Computed amino acid swaps in an antibody Fv against a RimJ/RimL-family N-acetyltransferase

The target is a protein N-acetyltransferase of the RimJ/RimL family from Lewinellaceae, and the binder is an antibody Fv made of a VH and a VL chain, each numbered sequentially from its first residue.

Target sequence: MALQPPLETERLYLRKATPDDAHFFLALLTSKGWLDNIGDRGVYTLADAKKYLEEKILPGYQVPGQGTMLCVLKSDGTIIGNTGIYDRPGLDLKDFGFAFLEAFHGQGYAFEASVANLAYAKSHGINELLAITLPTNGPSLRLLGRLGFEREKMIRLEGDPEELVLLRRTSNTTT

Starting binder sequence: VH: DVQLQESGPSLVKPSQTLSLTCSVTGDSVRIGFWSWIRKFPGNRLEYMGYVNLYGETYYNPSLKSRISITRDTSKNQYYLDLNSVTTEDTATYYCANLNEYYWGQGTLVTVSA VL: DIVLTQSPATLSVTPGNSVSLSCRASQSIGEKLHWYQQKSHESPRLLIKYASERASGIPSRFRGRGRGTRFRLSINSVETEDFGMYFCQQTNKLLATFGGGTKLEIK

Computed backbone of the complex, before any changes:
């Protein structure tokens, strides 16, 4: 049976983004962790964040089992991060990603959310995923390893000066 | 009808800490990005920094060792502390939310012996 | 840092005449430039956002244009309430920076 958002975990709800979530995206995309490890997306005002939502986030929901899931604390409704599955130019399969605000690192939230999002993807027939990250992003590499992603090779995406680690996961590796 | 109102001392001695309060009505400091901006006597505007909805801060590098911006969501206020002031810190100080284009009326702070 | 250079520093005009103010950015900022008016003892008032979009309630005599590094604010048929300081501001990078201002004064 195919899962549908909102997804529920021990501490989180995972839901689709709406246009009303622009402040979260502005905070995330201007955070040091995002700028250092993911990259500058030109989002520095609320108007930029609203445009980013409309152009880069909301369209992804037209394909079942993928798109950005906002991670919301059950305790107080705070949006603390996201995890998503995307069609990225330059990759031959969908890729998996996550990003959380710094205050919520190191508390198991990213793993908890990722397990739920991967189950959601599997329930819609998405059984094989890639992930990419900087080789210097130790926390991301460790989390991906725990989720069953295995390092495959280094790649360079067109127009990107940085080499990235490519990892692969098949859904029967953990469940 | 959102209003931002600065309050604090109008005169501060060199080497002391300048402390200002921004009181916000009509909107909540729990949401958005809340800033301090100052205008020097020669009409030069300087963006000092902000605190956001997660309590995270970003400061102008020229002020980084001296500036602190904090908030108190229960009072719907946010604050500027600028340490070790000199006469070059004499300016009109504004609180602002530039994403919503809100500005306070400004408060002149003079730093002199 | 993105430096904004405004010219002229002072512009004297007889009410009824038209003026144009310039703002130049040290690097391309697309259309992420905004114009403010500030009268004595008042806070800045937003006139134009994103190079050309008038803010709510701003008269049509105010017109912005430009892209990249060169921007202009035009005021057609200046009125007595238009005298004061005009600043440009960029939001292409953190933190926002401001131009040095143009003083519009009566001739």
């Amino acid at each position: 049976m195919a899962l549908q958002p909102p997804l529920e975990t021990e501490r989180l709800y995972l839901r689709k983004a709406t246009p009303d979530d622009a402040h979260f995206f502005l905070a995330l995309l201007t955070s040091k962790g995002w700028l250092d490890n993911i990259g500058d997306r030109g989002v520095y005002t609320l108007a930029d964040a609203k445009k980013y939502l409309e152009e880069k986030i909301l369209p992804g929901y037209q394909v079942p089992g993928q798109g950005t899931m906002l991670c919301v604390l059950k305790s107080d409704g705070t949006i603390i991060g996201n995890t998503g599955i995307y069609d990225r130019p330059g990759l031959d399969l969908k890729d998996f990603g996550f990003a959380f605000l710094e205050a919520f690192h190191g508390q198991g939230y990213a793993f908890e959310a990722s397990v739920a999002n991967l189950a959601y993807a599997k329930s819609h027939g998405i059984n094989e995923l890639l992930a990419i990250t900087l080789p210097t992003n130790g926390p991301s590499l460790r989390l991906l390893g725990r989720l069953g992603f295995e390092r495959e090779k280094m790649i360079r995406l067109e127009g990107d000066p940085e080499e990235l680690v490519l990892l692969r996961r098949t859904s029967n590796t953990t469940t | 009808d959102v209003q931002l109102q600065e309050s604090g001392p109008s005169l501060v001695k060199p080497s002391q800490t300048l402390s200002l309060t921004c009181s916000v009505t009509g909107d909540s400091v729990r949401i958005g990005f809340w800033s301090w901006i100052r205008k020097f006597p020669g009409n030069r505007l300087e963006y000092m920094g902000y605190v956001n909805l997660y309590g995270e801060t970003y400061y102008n590098p020229s002020l980084k060792s001296r500036i602190s911006i904090t908030r108190d969501t229960s009072k719907n206020q946010y604050y500027l502390d600028l340490n070790s002031v000199t006469t070059e810190d004499t300016a009109t100080y504004y609180c602002a939310n530039l994403n919503e284009y809100y500005w306070g009326q400004g408060t002149l702070v003079t730093v002199s012996a | 840092d993105i430096v904004l250079t405004q010219s002229p520093a002072t512009l004297s005009v007889t009410p009824g005449n038209s003026v144009s103010l310039s703002c130049r950015a040290s690097q391309s900022i697309g259309e992420k430039l905004h114009w403010y008016q500030q009268k004595s003892h008042e806070s800045p008032r937003l006139l134009i956002k994103y190079a050309s979009e008038r803010a709510s309630g701003i008269p049509s005599r105010f017109r912005g244009r430009g892209r990249g590094t060169r921007f202009r604010l035009s005021i057609n048929s200046v009125e007595t309430e238009d005298f004061g300081m005009y600043f440009c501001q960029q939001t292409n990078k953190l933190l926002a920076t401001f131009g040095g201002g143009t003083k519009l004064e009566i001739k």

The structures and the binding outcomes reported here are all computed predictions; nothing was measured.

The first variant carries VH p.Phe33Tyr/p.Asn99Glu, and is compared, like every later one, with the baseline, the best design so far. Given these swaps, the binder is predicted to bind the target far worse, so the baseline stands. In the baseline, Phe33 in CDR-H1 rests against target Leu26 and Ala27, while Asn99 in CDR-H3 touches target Thr45 and Leu46 and its side chain hydrogen-bonds to the backbone of Leu46. The model places neither new side chain reliably. Tyr adds a polar hydroxyl near a greasy patch and Glu adds length and charge, and either may be at fault; the pair cannot say which.

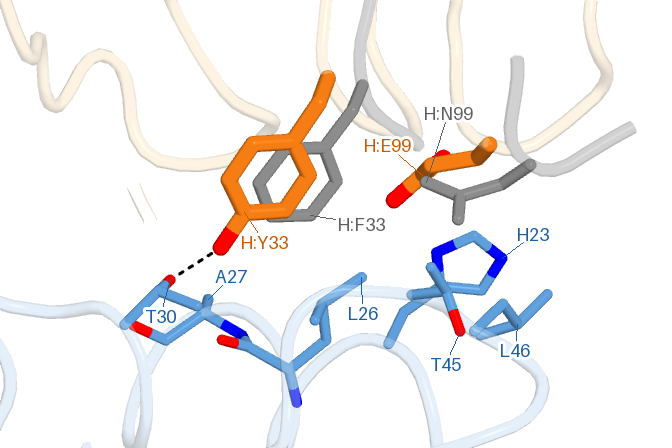
VH p.Phe33Tyr/p.Asn99Glu, with the old side chains in gray, the new ones in orange and target residues including His23, Leu26, Ala27, Thr45 and Leu46 in blue. These views use one predicted model apiece and draw its polar contacts as dashes; the discussion ignores those that don't recur across predictions.

The second variant carries VH p.Asn99Pro alone. Its predicted affinity for the target is greatly decreased, and the swap is dropped. Asn99 offers the same contacts as before: Thr45, Leu46 and the hydrogen bond to the Leu46 backbone. Pro has no side-chain group able to make that bond, which probably contributes to the loss. The position of Pro99 itself is uncertain in the model.

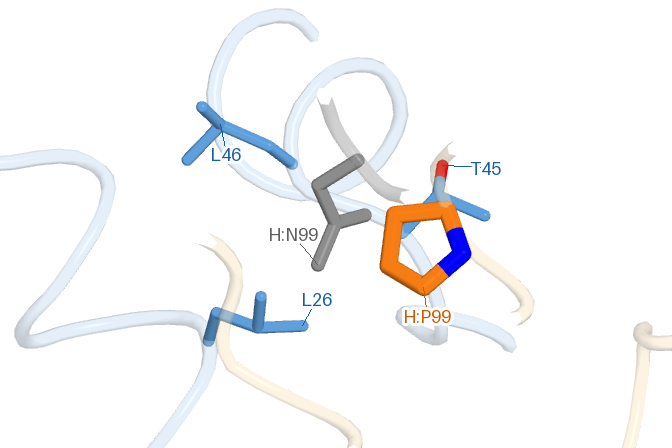
VH p.Asn99Pro, shown with target Leu26, Thr45 and Leu46.

The third variant is VH p.Tyr58Leu, in CDR-H2. Its predicted target affinity is higher than the baseline's, and Leu58 is carried forward. Neither the old Tyr nor the new Leu holds a steady contact with the target. The only change recorded at the interface is elsewhere: VL Lys93, in CDR-L3, loses its salt bridge with target Asp40. That loss does not account for a gain, so the contacts leave this result unexplained.

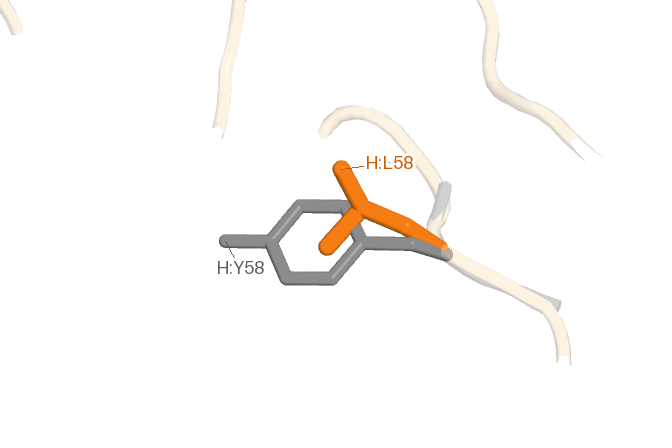
VH p.Tyr58Leu, where no target residue lies close enough to be drawn.

Next comes VL p.Leu94Met, in CDR-L3. If given this swap, the binder is expected to bind the target far worse, and Leu94 is kept. Leu94 sits against target Thr30, on a helix, and Tyr44, in a loop. Met94 is modelled touching the same two residues. Met is also hydrophobic, but longer and more flexible; the contacts do not show why it should cost so much.

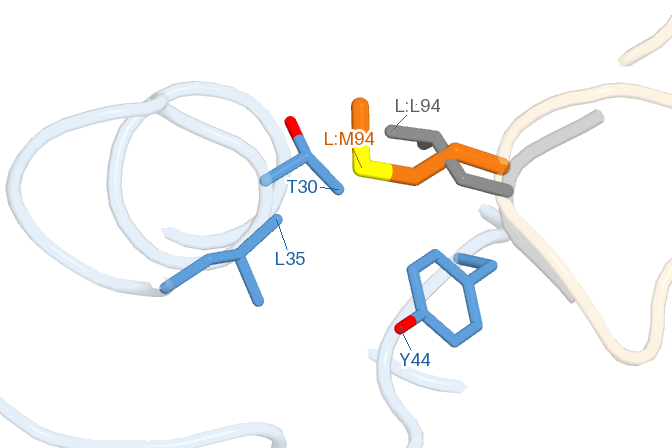
VL p.Leu94Met, shown with target Thr30, Leu35 and Tyr44.

VH p.Tyr54Trp changes the centre of CDR-H2. The variant's predicted affinity for the target falls sharply, and Tyr54 stays. Tyr54 lies among target Ala27, Ile79, Leu101 and Phe104, and its side chain hydrogen-bonds to the backbone of Ile79. It thus combines an aromatic ring with a polar hydroxyl. Trp keeps the aromatic character but is bulkier and lacks the hydroxyl, which may be why the model finds no dependable placement for it.

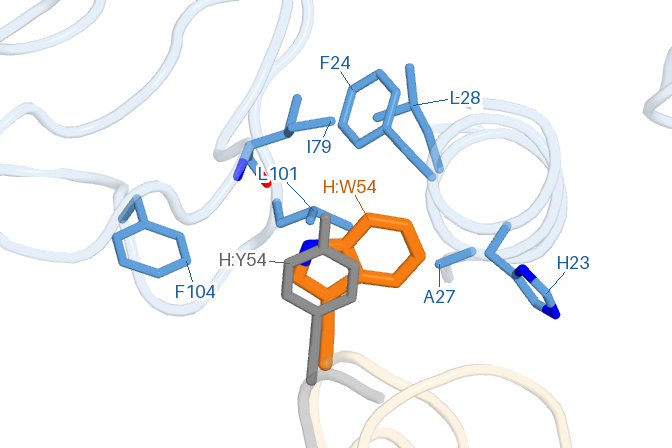
VH p.Tyr54Trp, laid onto the earlier design's pose, with target residues including Ala27, Ile79, Leu101 and Phe104.

The following variant joins VH p.Phe33Gln/VL p.Leu94Tyr. Against the baseline, its predicted target affinity is far lower, and neither swap is kept. Phe33 covers target Leu26 and Ala27, and Leu94 covers Thr30 and Tyr44. Both replacements are polar or partly polar where the baseline is purely hydrophobic, and neither is placed with confidence. A poorer match to the nonpolar Leu26 and Ala27 is a plausible cause at position 33, but the pair does not separate the two effects.

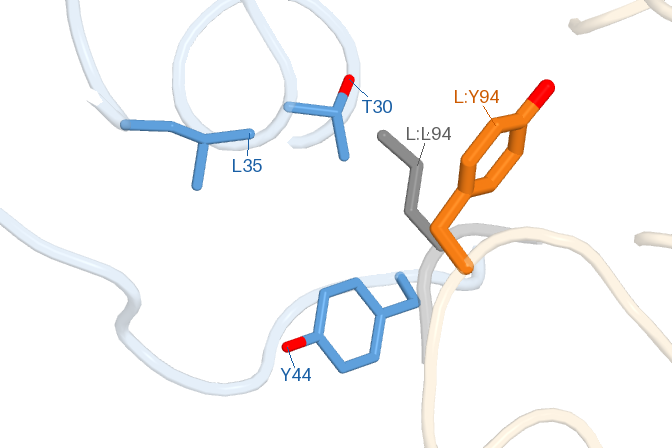
The VL p.Leu94Tyr half of the pair, laid onto the earlier design's pose, with target Thr30, Leu35 and Tyr44.

VL p.Leu94Ile returns to the same CDR-L3 position. With this swap the binder is likely to bind the target no differently, and the baseline keeps Leu94. Ile94 touches Thr30 and Tyr44, just as Leu94 does. The two side chains are equal in size and similarly hydrophobic, which probably explains the even result.

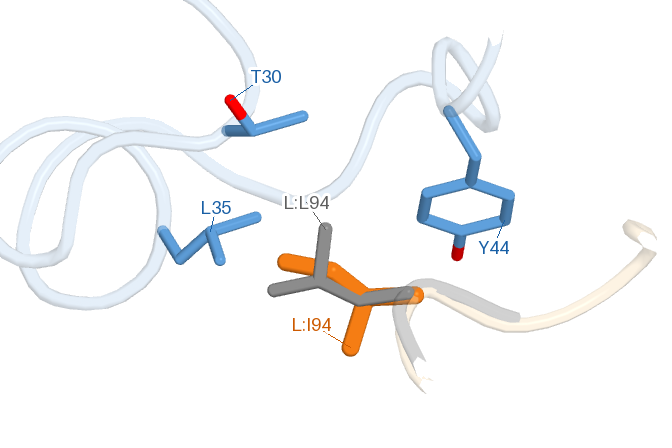
VL p.Leu94Ile, shown with target Thr30, Leu35 and Tyr44.

VH p.Tyr54Val tests CDR-H2 again. The variant's affinity for the target is predicted to drop by a large margin, and Tyr54 remains. The contacts at stake are those with Ala27, Ile79, Leu101 and Phe104, plus the hydrogen bond to the Ile79 backbone. Val is hydrophobic but much smaller, and it has neither a ring nor a hydroxyl, so it likely fills less of this site and cannot replace the hydrogen bond. Its modelled position is unreliable.

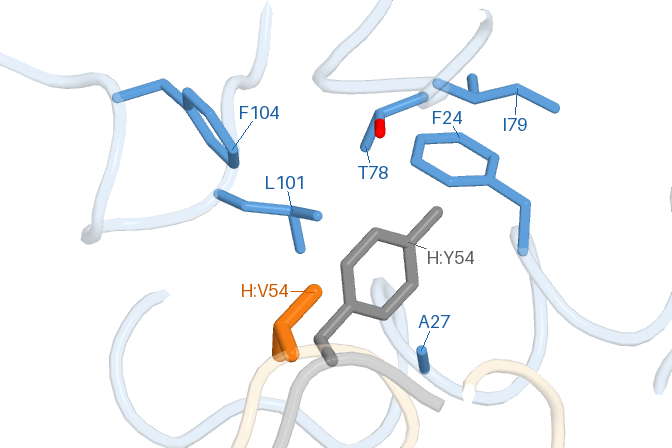
VH p.Tyr54Val, with target residues including Phe24, Ala27, Ile79, Leu101 and Phe104.

VH p.Phe33Tyr/p.Leu53Ser pairs a CDR-H1 swap with one in CDR-H2. Its predicted target affinity is far lower than the baseline's, and both swaps are set aside. Phe33 meets Leu26 and Ala27; Leu53 rests on target His23. Ser is small and polar, so it probably gives up most of the hydrophobic contact with His23, yet the Tyr at position 33 could equally be responsible. Neither new residue has a trustworthy placement.

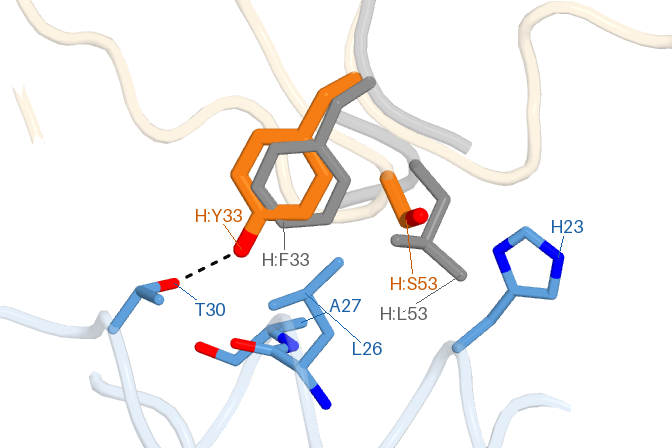
VH p.Phe33Tyr/p.Leu53Ser, shown with target His23, Leu26, Ala27 and Thr30.

The next variant combines VH p.Asn99Ser/VL p.Leu94Phe. The binder given both is predicted to bind the target far worse, so both original residues stay. Asn99 supplies contacts with Thr45 and Leu46 and the hydrogen bond to the Leu46 backbone, while Leu94 supplies those with Thr30 and Tyr44. Ser is shorter than Asn and may not reach as far; Phe is larger than Leu and may crowd its site. The model settles neither side chain, and the two effects cannot be told apart.

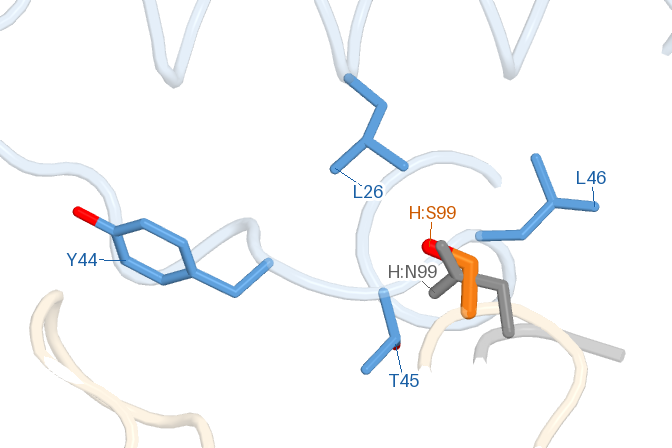
The VH p.Asn99Ser half of the pair, shown with target Leu26, Tyr44, Thr45 and Leu46.

VL p.Thr91Ser/p.Asn92Gly alters two neighbouring CDR-L3 residues. The variant's predicted affinity for the target is increased, and both swaps enter the baseline. Thr91 lies against target Thr45, whereas Ser91 makes only light contact with Tyr44 and Thr45. Position 92 grazes Tyr44 both before and after. Both side chains become smaller and contact does not grow, so the contacts do not explain the gain, nor can it be assigned to either swap.

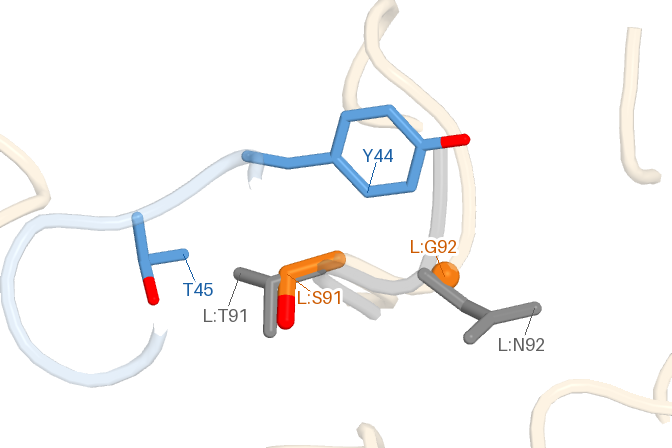
VL p.Thr91Ser/p.Asn92Gly, shown with target Tyr44 and Thr45.

VL p.Leu94Ala trims the CDR-L3 side chain. Its target affinity is predicted to be far lower than the baseline's, and Leu94 is retained. Ala94 still meets Tyr44 but no longer Thr30. Ala is hydrophobic too, but so small that the lost contact with Thr30 is a likely part of the cost.

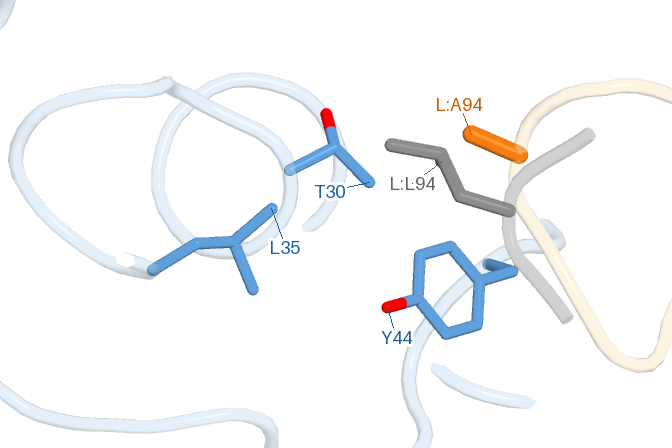
VL p.Leu94Ala, shown with target Thr30, Leu35 and Tyr44.

VH p.Glu100Trp lies in CDR-H3. If given this swap, the binder is expected to bind the target worse, and Glu100 stays. Glu100 makes only slight contact with target His23 and Leu46, while Trp100 presses against both. The swap replaces a negative charge with a large aromatic surface and adds contact, yet the prediction goes down. The contacts alone do not explain this.

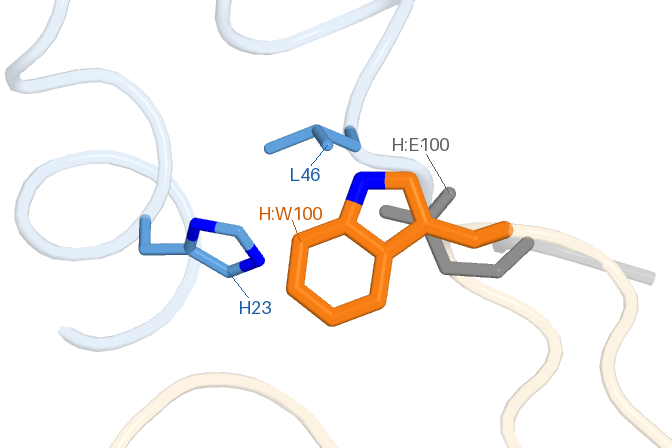
VH p.Glu100Trp, shown with target His23 and Leu46.

VH p.Asn99Asp is the next CDR-H3 variant. Its affinity for the target is predicted to increase, and Asp99 joins the baseline. Asp99 keeps the side-chain hydrogen bond to the Leu46 backbone and the contact with Leu46, but loses the one with Thr45. Asp is almost the same size as Asn, which probably lets it preserve the bond. Why it should do better than Asn is not evident from the contacts.

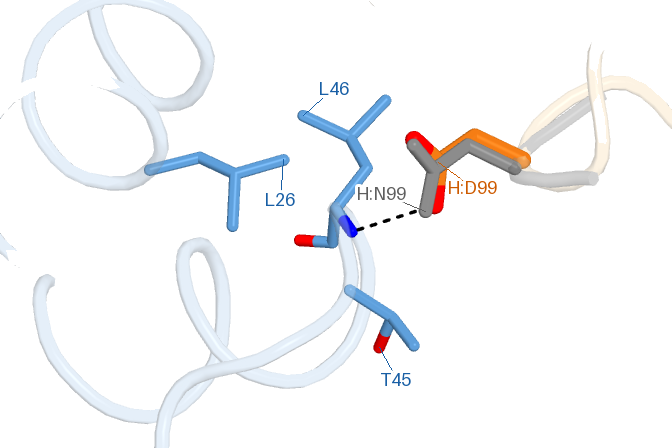
VH p.Asn99Asp, shown with target Leu26, Thr45 and Leu46.

VL p.Lys93Val also sits in CDR-L3. Against the baseline, its predicted target affinity is similar, and Lys93 is kept. Both side chains only brush target Tyr44. In this baseline Lys93 no longer has a salt bridge to lose, which likely explains why removing its positive charge matters little.

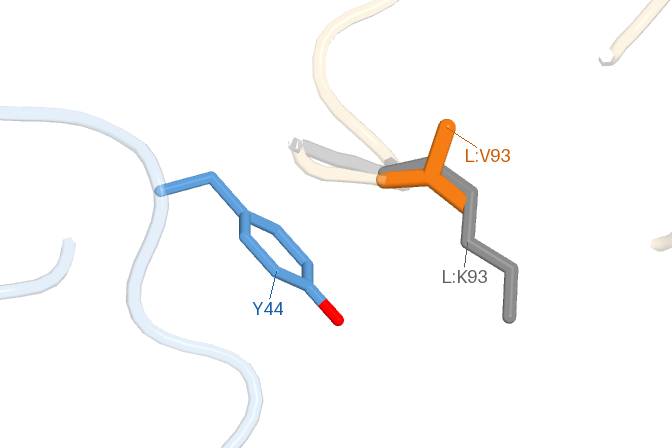
VL p.Lys93Val, shown with target Tyr44.

The best design overall therefore carries VH p.Tyr58Leu/p.Asn99Asp and VL p.Thr91Ser/p.Asn92Gly, and is predicted to bind far better than the starting design.

Final binder sequence: VH: DVQLQESGPSLVKPSQTLSLTCSVTGDSVRIGFWSWIRKFPGNRLEYMGYVNLYGETLYNPSLKSRISITRDTSKNQYYLDLNSVTTEDTATYYCANLDEYYWGQGTLVTVSA VL: DIVLTQSPATLSVTPGNSVSLSCRASQSIGEKLHWYQQKSHESPRLLIKYASERASGIPSRFRGRGRGTRFRLSINSVETEDFGMYFCQQSGKLLATFGGGTKLEIK

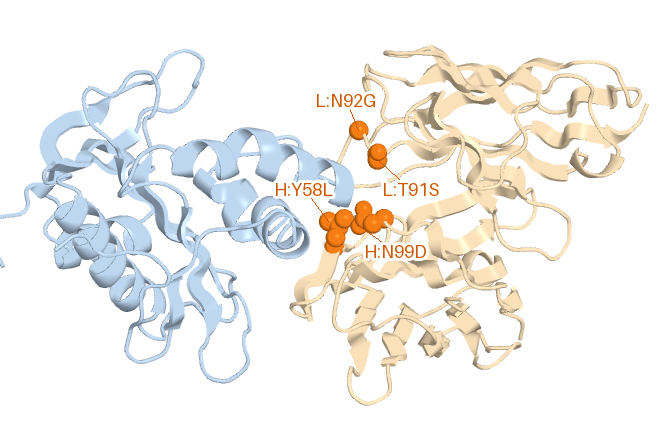
The whole final complex, with the target in pale blue, the binder in pale orange and the side chains that differ from the start as orange spheres.

The predictions favor a binder that meets two target helices and their adjoining loops with well-fitted hydrophobic side chains and a few exact polar contacts. At VH 54, Tyr is preferred: it sits among Phe24, Ala27, Leu101 and Phe104 and hydrogen-bonds to the Ile79 backbone, and both a larger aromatic and a small aliphatic residue are predicted to fail there. At VH 99, a short side chain that can hydrogen-bond to the Leu46 backbone is favored, with Asp ahead of Asn; Pro is best avoided, while Glu and Ser look poor but were tried only in pairs. At VL 94, a branched hydrophobic residue of Leu or Ile size suits Thr30 and Tyr44. Ala and Met are both predicted to cost heavily, and Phe and Tyr appear only in losing pairs.

VH Phe33, against Leu26 and Ala27, and VH Leu53, against His23, are best left hydrophobic, although their replacements were never tested alone. VL Lys32, which forms a salt bridge with Asp48 and a hydrogen bond to the Gly42 backbone, and VL Tyr50, which hydrogen-bonds to Thr45 and touches Ala47, were not varied and are sensibly preserved. VL 93 appears tolerant. The gains at VH 58 and VL 91 and 92, and the loss on adding Trp at VH 100, carry a last caution: more contact does not reliably mean better predicted binding.